# Changing an antibody Fv at its interface with RsfS

The target is the bacterial ribosomal silencing factor RsfS.

Target sequence: MEGAILARRIVDLLADRQAEDILLLDIGKVTLFADYFVIASAETTRQMRALCDALDSELAKDGITPYGREGEPDSGWILLDLGDVIVHIFAPDERNFYDLEGLYRAATPVVRIQ

Starting Fv, with heavy (HC) and light (LC) chains each numbered sequentially: VH: EVQLQQSGAELVRPGASVKLSCTASGFTLTDYYLHWVKQRPEQGLEWIGRIYPSNGNTEYDPSFQGKATITADTSSNTAYLELSSLTSEDTAVYYCTRMNIQLGGAADYWGQGTSVTVSS VL: DIQMTQSPASLSASVGETVTITCRASGNISFNRAWYQQKQGKSPQLLVYNTNYLADGVPSRFSGSGSGTQYSLKINSLQPEDFGSYYCQHVGFKPPFTFGGGTKLEVK

Backbone model:
């Protein structure tokens, strides 16, 4: 699956599952390791777990095996490595603390769903 | 053109504190994470912690909690590492390094190192 | 926490030989994999990032590779300037950024 198509599908899944402040960044011109970030917030540990379960289920249907994962729902930050696409799901406090959006301010926003 | 210039060698007594500096040139410190790394004589590299100078947020390896304090002064493009309650285990060379986010966080530039010797 | 197991701890080789150094991480994220060279009395220098990309100025006799939790640094046709210490590191966004234990590469 092409990275752009995969990234938009993940945005749609997260939006359908009520993730907040979803941001798709095109990082391909400012990094050498991936093409897209998908960044979203989950208000509670329960919601974060539900989002991760939905991603796991949907990726399995498409035959997509992640290269790797870091973090657990109660850690406030889940990172999922899909190769060309990196998914970040944050608790709101952790999102502000780490400020990936500021760090990658030279990247191009493609989609933002508040 | 990119340089990380570290302060000079320190000879200090046990129980004292020391504050090391790392001044960046050729880039703006607030654009990067800056990390500190410890290397004891004839030993490997140990990650101490990092600072994001844009907002001052820090994180430390658990083994350096309470030992190390990392700060930055963005107006002077300088980061600092303070080590407290020094013991002989703190005798080491301390490096500052720039983690390059465009390279996935790899440390692309290193300071020359500052030697700290703790002796009675 | 990410644990980094680097092997071997020391390695003796002759100029012209090919050597491989291995690092095992508890995670398998490819961009989190970097290698550094440290010559005696000098600061470490970046060799490889994102598993298999060479840093600027690194000779092509160096190569990185990896799959799953294991990744390697290979040095083809060793030159005298290649002797020294080598470290893998877990890099990326989520700390801690742990180093492997190191490999001292010495002339035989």
């Amino acid at each position: 699956m092409e990275g752009a198509i995969l990234a938009r599908r993940i945005v749609d899944l997260l939006a359908d599952r009520q993730a907040e402040d979803i941001l798709l960044l095109d990082i391909g011109k400012v990094t050498l390791f991936a093409d897209y970030f998908v960044i979203a917030s989950a208000e509670t540990t329960r919601q974060m777990r539900a989002l991760c379960d939905a991603l796991d289920s949907e990726l399995a249907k498409d035959g997509i095996t992640p290269y790797g994962r870091e973090g657990e729902p109660d850690s406030g930050w889940i990172l999922l490595d899909l190769g060309d696409v990196i998914v970040h799901i944050f608790a709101p406090d952790e999102r502000n603390f780490y400020d990936l959006e500021g760090l990658y301010r030279a990247a191009t926003p493609v989609v933002r769903i508040q | 053109e990119v340089q990380l210039q570290q302060s000079g060698a320190e000879l200090v007594r046990p129980g004292a504190s020391v504050k090391l500096s790392c001044t960046a040139s050729g880039f703006t410190l607030t654009d990067y994470y800056l990390h500190w790394v410890k290397q004891r004589p004839e030993q490997g590299l140990e990650w101490i912690g990092r600072i994001y100078p844009s907002n001052g947020n820090t994180e430390y390896d658990p083994s350096f909690q309470g030992k190390a304090t990392i700060t930055a002064d963005t107006s002077s493009n300088t980061a600092y590492l303070e080590l407290s309650s020094l013991t002989s285990e703190d005798t080491a060379v301390y490096y500052c390094t720039r983690m390059n986010i465009q390279l996935g966080g790899a440390a692309d530039y290193w300071g020359q190192g500052t030697s700290v010797t703790v002796s009675s | 926490d990410i644990q980094m197991t680097q092997s071997p701890a020391s390695l003796s080789a002759s100029v012209g030989e090919t050597v491989t150094i291995t690092c095992r991480a508890s995670g398998n994220i490819s961009f989190n994999r970097a290698w550094y060279q440290q010559k005696q009395g000098k600061s470490p220098q970046l060799l490889v990032y994102n598993t298999n990309y060479l840093a600027d100025g690194v000779p092509s006799r160096f190569s990185g590779s990896g799959s799953g939790t294991q990744y390697s640094l290979k040095i083809n046709s060793l030159q005298p300037e290649d002797f020294g210490s080598y470290y893998c590191q877990h890099v990326g966004f989520k700390p801690p950024f742990t180093f492997g234990g190191g490999t001292k590469l010495e002339v035989k």

Nothing here is measured experimentally; structures and binding effects alike are computational predictions.

## 1. LC Ile29 to Gln and LC Lys94 to Ser

The first candidate pairs LC Ile29 to Gln with LC Lys94 to Ser, which badly hurts predicted binding. In the starting design, LC Ile29 rests against target Gly68 and Asp81, and LC Lys94 lies along target Glu70 and Trp77. The candidate cannot be placed reliably on the target, so its contacts are unknown. Lost aliphatic packing is a plausible cause, though neither change is isolated. The starting design remains the parent sequence.

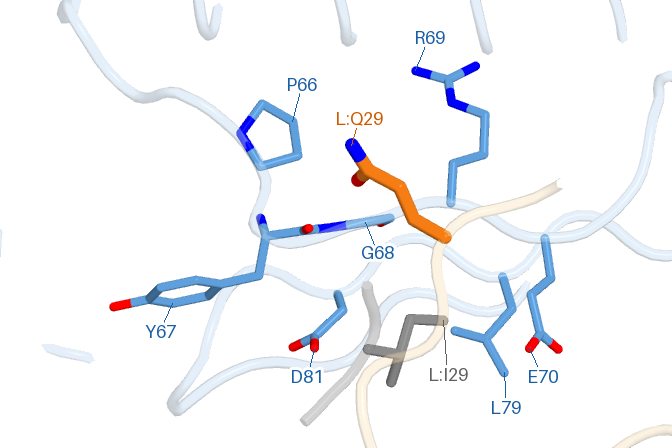
LC Ile29 to Gln, overlaid on the parent's pose, with the old side chain gray, the new one orange and target residues, including Gly68 and Asp81, blue. The close-ups each come from a single predicted structure, whose polar contacts are dashed; only those that persist from model to model count as bonds in the text.

## 2. HC Gln102 to Ala

Predicted affinity after HC Gln102 to Ala turns out essentially unchanged. The glutamine makes a backbone-to-backbone hydrogen bond with target Leu32, while the alanine backbone bonds to target Thr31. Neither interaction needs the binder's side chain, which probably explains the tolerance. The parent sequence stays.

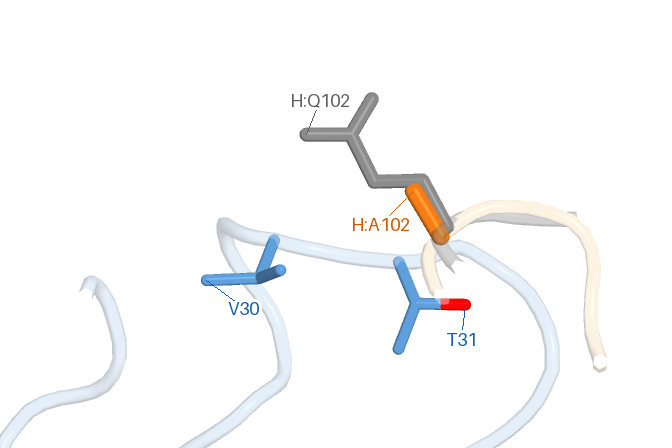
HC Gln102 to Ala, beside target Val30 and Thr31.

## 3. HC Ile101 to Pro and LC Lys94 to Ile

With HC Ile101 to Pro and LC Lys94 to Ile, computed affinity is improved over the parent sequence. The proline preserves the packing against target Leu103 and Tyr104 and the backbone hydrogen bond to Tyr104. LC Ile94 covers target Glu70 and Trp77 as the lysine does, and its backbone adds a bond to Glu70.

Elsewhere, HC Asn55 gains a hydrogen bond to the target Phe97 backbone and LC Ser30 gains one to target Glu70, while HC Gln102 loses its bond to target Leu32. Proline may stiffen CDR-H3, and isoleucine may suit the tryptophan surface, but the credit cannot be divided. Both changes are carried forward.

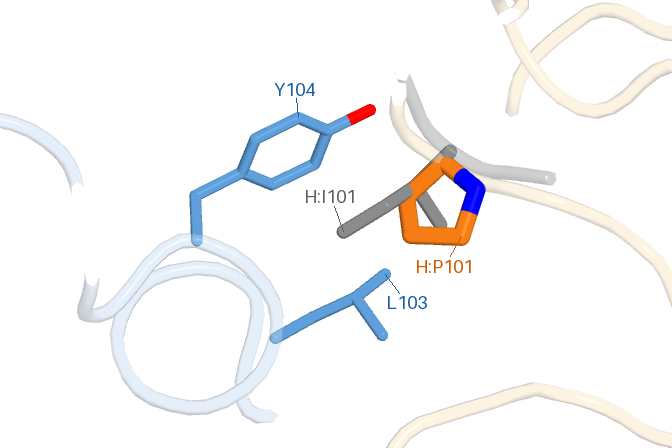
HC Ile101 to Pro, with target Leu103 and Tyr104.

## 4. LC Asn28 to Thr

LC Asn28 to Thr has no appreciable effect on predicted binding. In the current parent, the asparagine only grazes target Gly68 and Arg69, and threonine brushes these and Tyr67 just as lightly. The position appears peripheral, and the change is not kept.

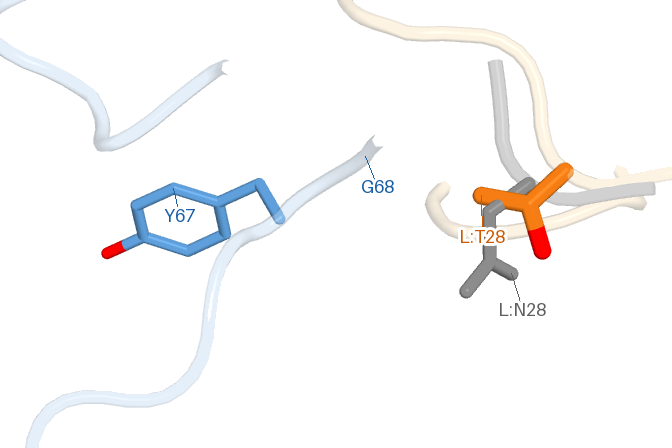
LC Asn28 to Thr, near target Tyr67 and Gly68.

## 5. HC Thr58 to Ala

When the change is HC Thr58 to Ala, modelled affinity climbs. Both residues make only glancing contact with target Phe97, so the local contacts do not explain the gain. Farther off, LC Ile94 picks up target Gly71 and Ile78, while HC Glu59 loses its packing on target Phe97, suggesting that the Fv settles a little differently. This candidate becomes the parent sequence.

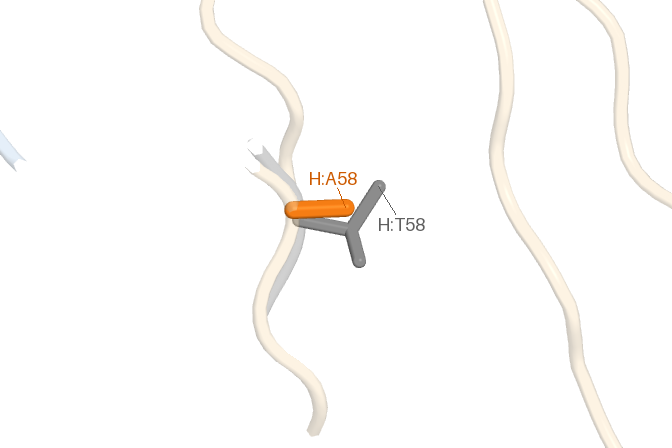
HC Thr58 to Ala, with no target residue near enough to be drawn.

## 6. HC Gln102 to Met and LC Phe31 to Pro

This candidate combines HC Gln102 to Met with LC Phe31 to Pro, which hurts predicted binding. Methionine keeps the glutamine's contact with target Val30 and also reaches Tyr104. LC Phe31 lies against target Phe33, Asp81 and Ile86, whereas proline meets Tyr67 and Asp81. Giving up that hydrophobic packing and constraining the CDR-L1 backbone could account for the loss, although the methionine may contribute. Neither change is kept.

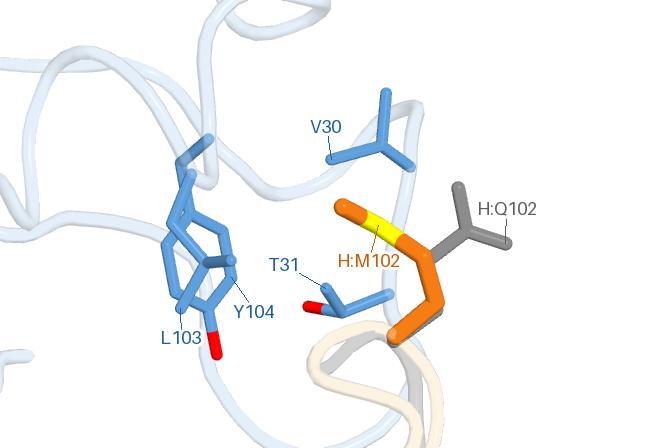
HC Gln102 to Met, among target Val30, Thr31, Leu103 and Tyr104.

## 7. HC Pro101 to Ile and LC Phe31 to Pro

Computed affinity following HC Pro101 to Ile and LC Phe31 to Pro turns out lower. The restored isoleucine still sits against target Leu103 and Tyr104 but lacks the backbone hydrogen bond. LC Pro31 now contacts only target Tyr67, leaving Phe33, Asp81 and Ile86. Its presence in this candidate and the previous one makes it the natural suspect, though it is not tested alone. The parent sequence stands.

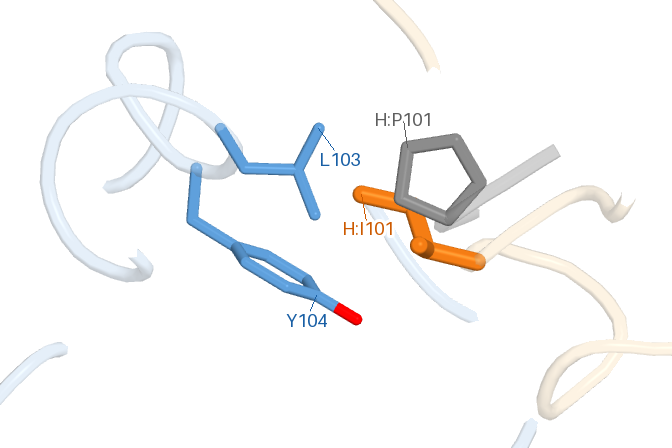
HC Pro101 to Ile, with target Leu103 and Tyr104.

## 8. HC Gly105 to Leu and LC Phe31 to Arg

With HC Gly105 to Leu and LC Phe31 to Arg, predicted affinity is improved over the parent sequence. Glycine makes no consistent contact, whereas leucine reaches target Leu103. Arginine trades the phenylalanine's hydrophobic contacts for a largely polar network: a salt bridge to target Asp81, a bond from its own backbone to that residue, and hydrogen bonds to the target backbone at Phe33 and Gly83. It also lies against target Tyr67 and Gly83.

Meanwhile, LC Tyr53 gains a bond to the target Leu32 backbone, and LC Ile94 reaches target Leu79 but loses its bond to Glu70. Either the new leucine packing or the arginine's contacts could drive the gain. Both changes enter the parent sequence.

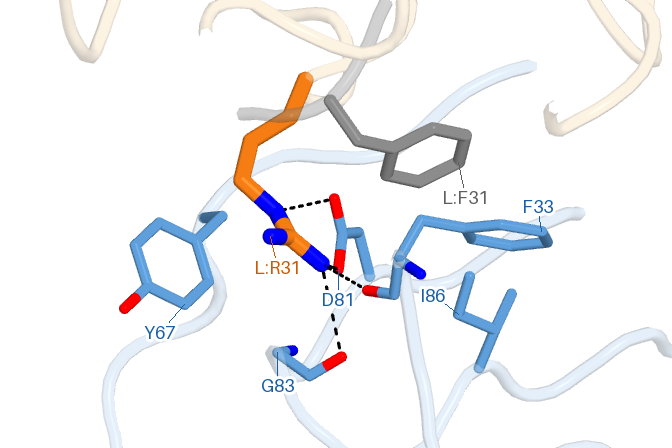
LC Phe31 to Arg, among target Phe33, Tyr67, Asp81, Gly83 and Ile86.

## 9. HC Tyr52 to Asn and LC Tyr53 to Phe

HC Tyr52 to Asn together with LC Tyr53 to Phe has little effect on modelled binding. The asparagine exchanges packing on target Asp99 and Leu103 for a hydrogen bond to the Tyr98 backbone, perhaps an even trade. LC Phe53 loses the hydrogen bond to target Leu32 but keeps its ring against Leu32 and Phe33. The parent sequence is retained.

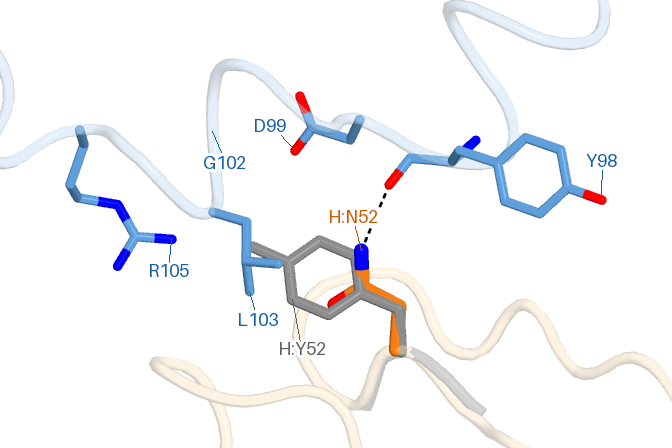
HC Tyr52 to Asn, near target Tyr98, Asp99 and Leu103.

## 10. HC Tyr52 to Arg and HC Leu105 to Glu

Where HC Tyr52 to Arg and HC Leu105 to Glu are made together, predicted affinity falls sharply. Arginine keeps the contact with target Leu103 and forms a salt bridge with Asp99, but it also approaches the like charge of target Arg105. Glutamate only skims target Leu103 and Tyr104, giving up the leucine's packing, and LC Ile94 loses target Gly71 and Leu79. Both repulsion and a carboxylate beside a hydrophobic patch are plausible costs. Both changes are dropped.

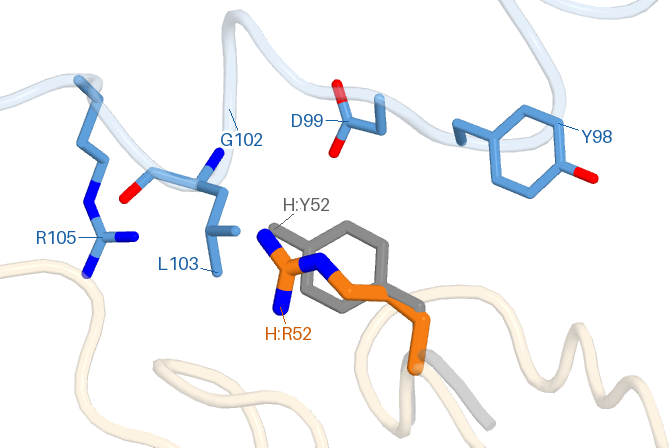
HC Tyr52 to Arg, near target Asp99, Leu103 and Arg105.

## 11. LC Phe93 to Tyr

This candidate carries LC Phe93 to Tyr, which neither helps nor hurts predicted binding appreciably. The phenylalanine nestles among target Phe33, Phe37, Trp77, Leu79, His88, Leu100 and Tyr104. Tyrosine keeps all but Phe33 and adds a hydrogen bond to Tyr104. This largely hydrophobic pocket seems to accept the hydroxyl without rewarding it, and the parent sequence keeps phenylalanine.

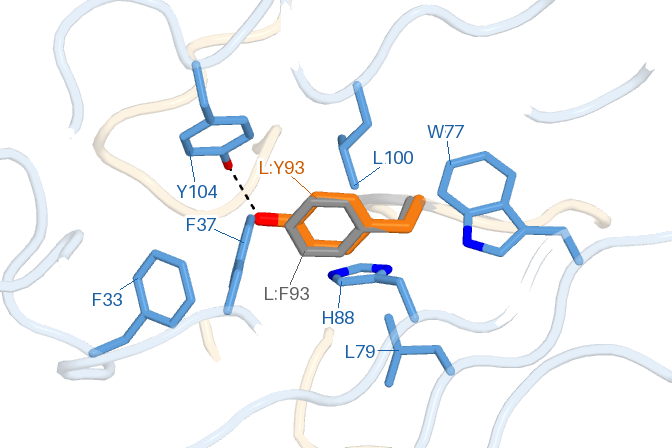
LC Phe93 to Tyr, among target residues including Phe33, Phe37, Trp77 and Tyr104.

## 12. HC Tyr52 to Phe and LC Tyr53 to Phe

Computed affinity after HC Tyr52 to Phe and LC Tyr53 to Phe turns out about the same. Both rings hold their contacts, HC Phe52 with target Asp99 and Leu103, and LC Phe53 with target Leu32 and Phe33. The bond to the target Leu32 backbone again disappears without evident cost, so both hydroxyls look dispensable. The parent sequence stays.

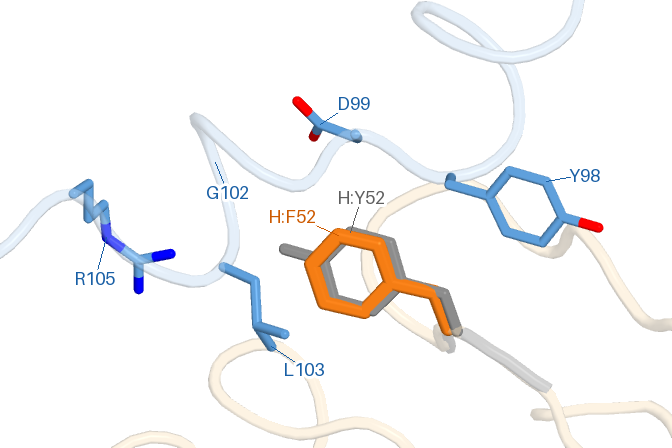
HC Tyr52 to Phe, beside target Asp99 and Leu103.

## 13. HC Tyr33 to Phe and LC Phe93 to Asn

With HC Tyr33 to Phe and LC Phe93 to Asn, predicted affinity is greatly diminished relative to the parent sequence. HC Phe33 still meets target Leu103 but loses the hydrogen bond to the Tyr98 backbone. LC Asn93 retains target Trp77, Leu79 and His88 while losing Phe33, Phe37, Leu100 and Tyr104. HC Leu105 also comes away from target Leu103. A small polar residue underfilling the pocket is the likeliest cause, although the missing hydrogen bond may matter too. Neither change is kept.

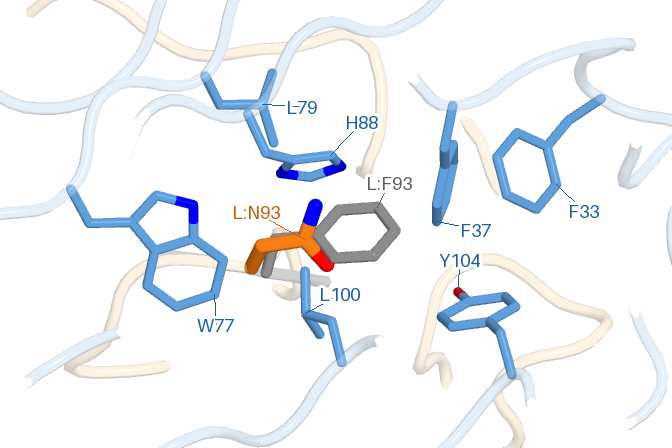
LC Phe93 to Asn, among target residues including Phe37, Trp77, Leu79 and His88.

## 14. LC Arg31 to Gln

LC Arg31 to Gln has essentially no effect on predicted binding. Glutamine keeps the packing on target Tyr67 and the backbone hydrogen bond to Asp81, but loses the salt bridge and the bonds to target Phe33 and Gly83. The positive charge therefore appears unnecessary, though new contacts from HC Gln102 to target Thr31 and from LC Ile29 to target Glu70 may compensate. The parent sequence keeps arginine.

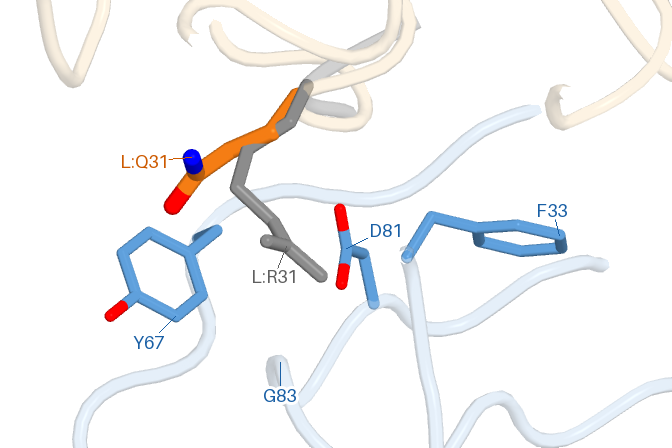
LC Arg31 to Gln, with target Phe33, Tyr67, Asp81 and Gly83.

## The final design and what RsfS wants from a binder

The best design is candidate 8, whose predicted binding is far better than that of the start and whose interface is modelled with confidence. It carries HC Thr58 to Ala, HC Ile101 to Pro, HC Gly105 to Leu, LC Phe31 to Arg and LC Lys94 to Ile.

Final sequence: VH: EVQLQQSGAELVRPGASVKLSCTASGFTLTDYYLHWVKQRPEQGLEWIGRIYPSNGNAEYDPSFQGKATITADTSSNTAYLELSSLTSEDTAVYYCTRMNPQLGLAADYWGQGTSVTVSS VL: DIQMTQSPASLSASVGETVTITCRASGNISRNRAWYQQKQGKSPQLLVYNTNYLADGVPSRFSGSGSGTQYSLKINSLQPEDFGSYYCQHVGFIPPFTFGGGTKLEVK

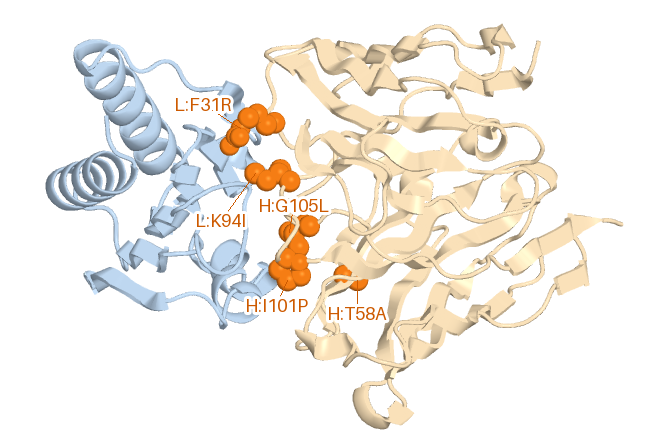
The whole final complex, with the target pale blue, the binder pale orange and side chains that differ from the start as orange spheres.

The predictions favor hydrophobic coverage of two neighboring surfaces. One takes an aromatic ring at LC 93, Phe or Tyr, in the pocket around target Phe37, Trp77 and Tyr104, with LC Ile94 alongside on target Trp77, Ile78 and Leu79. The other centers on target Leu103, covered by HC Tyr33, Pro101 and Leu105 and by a ring at HC 52, where asparagine is also tolerated. Alanine is favored at HC 58, apparently indirectly.

Polar contacts surround this core: HC Asp31 pairs with target Arg105, HC Asn55 and Asn57 bond to the target Phe97 backbone, HC Glu59 to target Tyr98, and LC Ser30 and His90 to target Glu70. None of these binder residues is varied, so their importance is untested. At LC 31, a long polar side chain, Arg or Gln, suits the surface by target Tyr67 and Asp81, while LC 53 accepts Tyr or Phe.

The warnings all come from paired changes, so they are less certain for any one residue. The predictions disfavor proline at LC 31, a small polar residue at LC 93, polar replacements that trade away packing at LC 29 and 94 together, and arginine at HC 52 combined with glutamate at HC 105.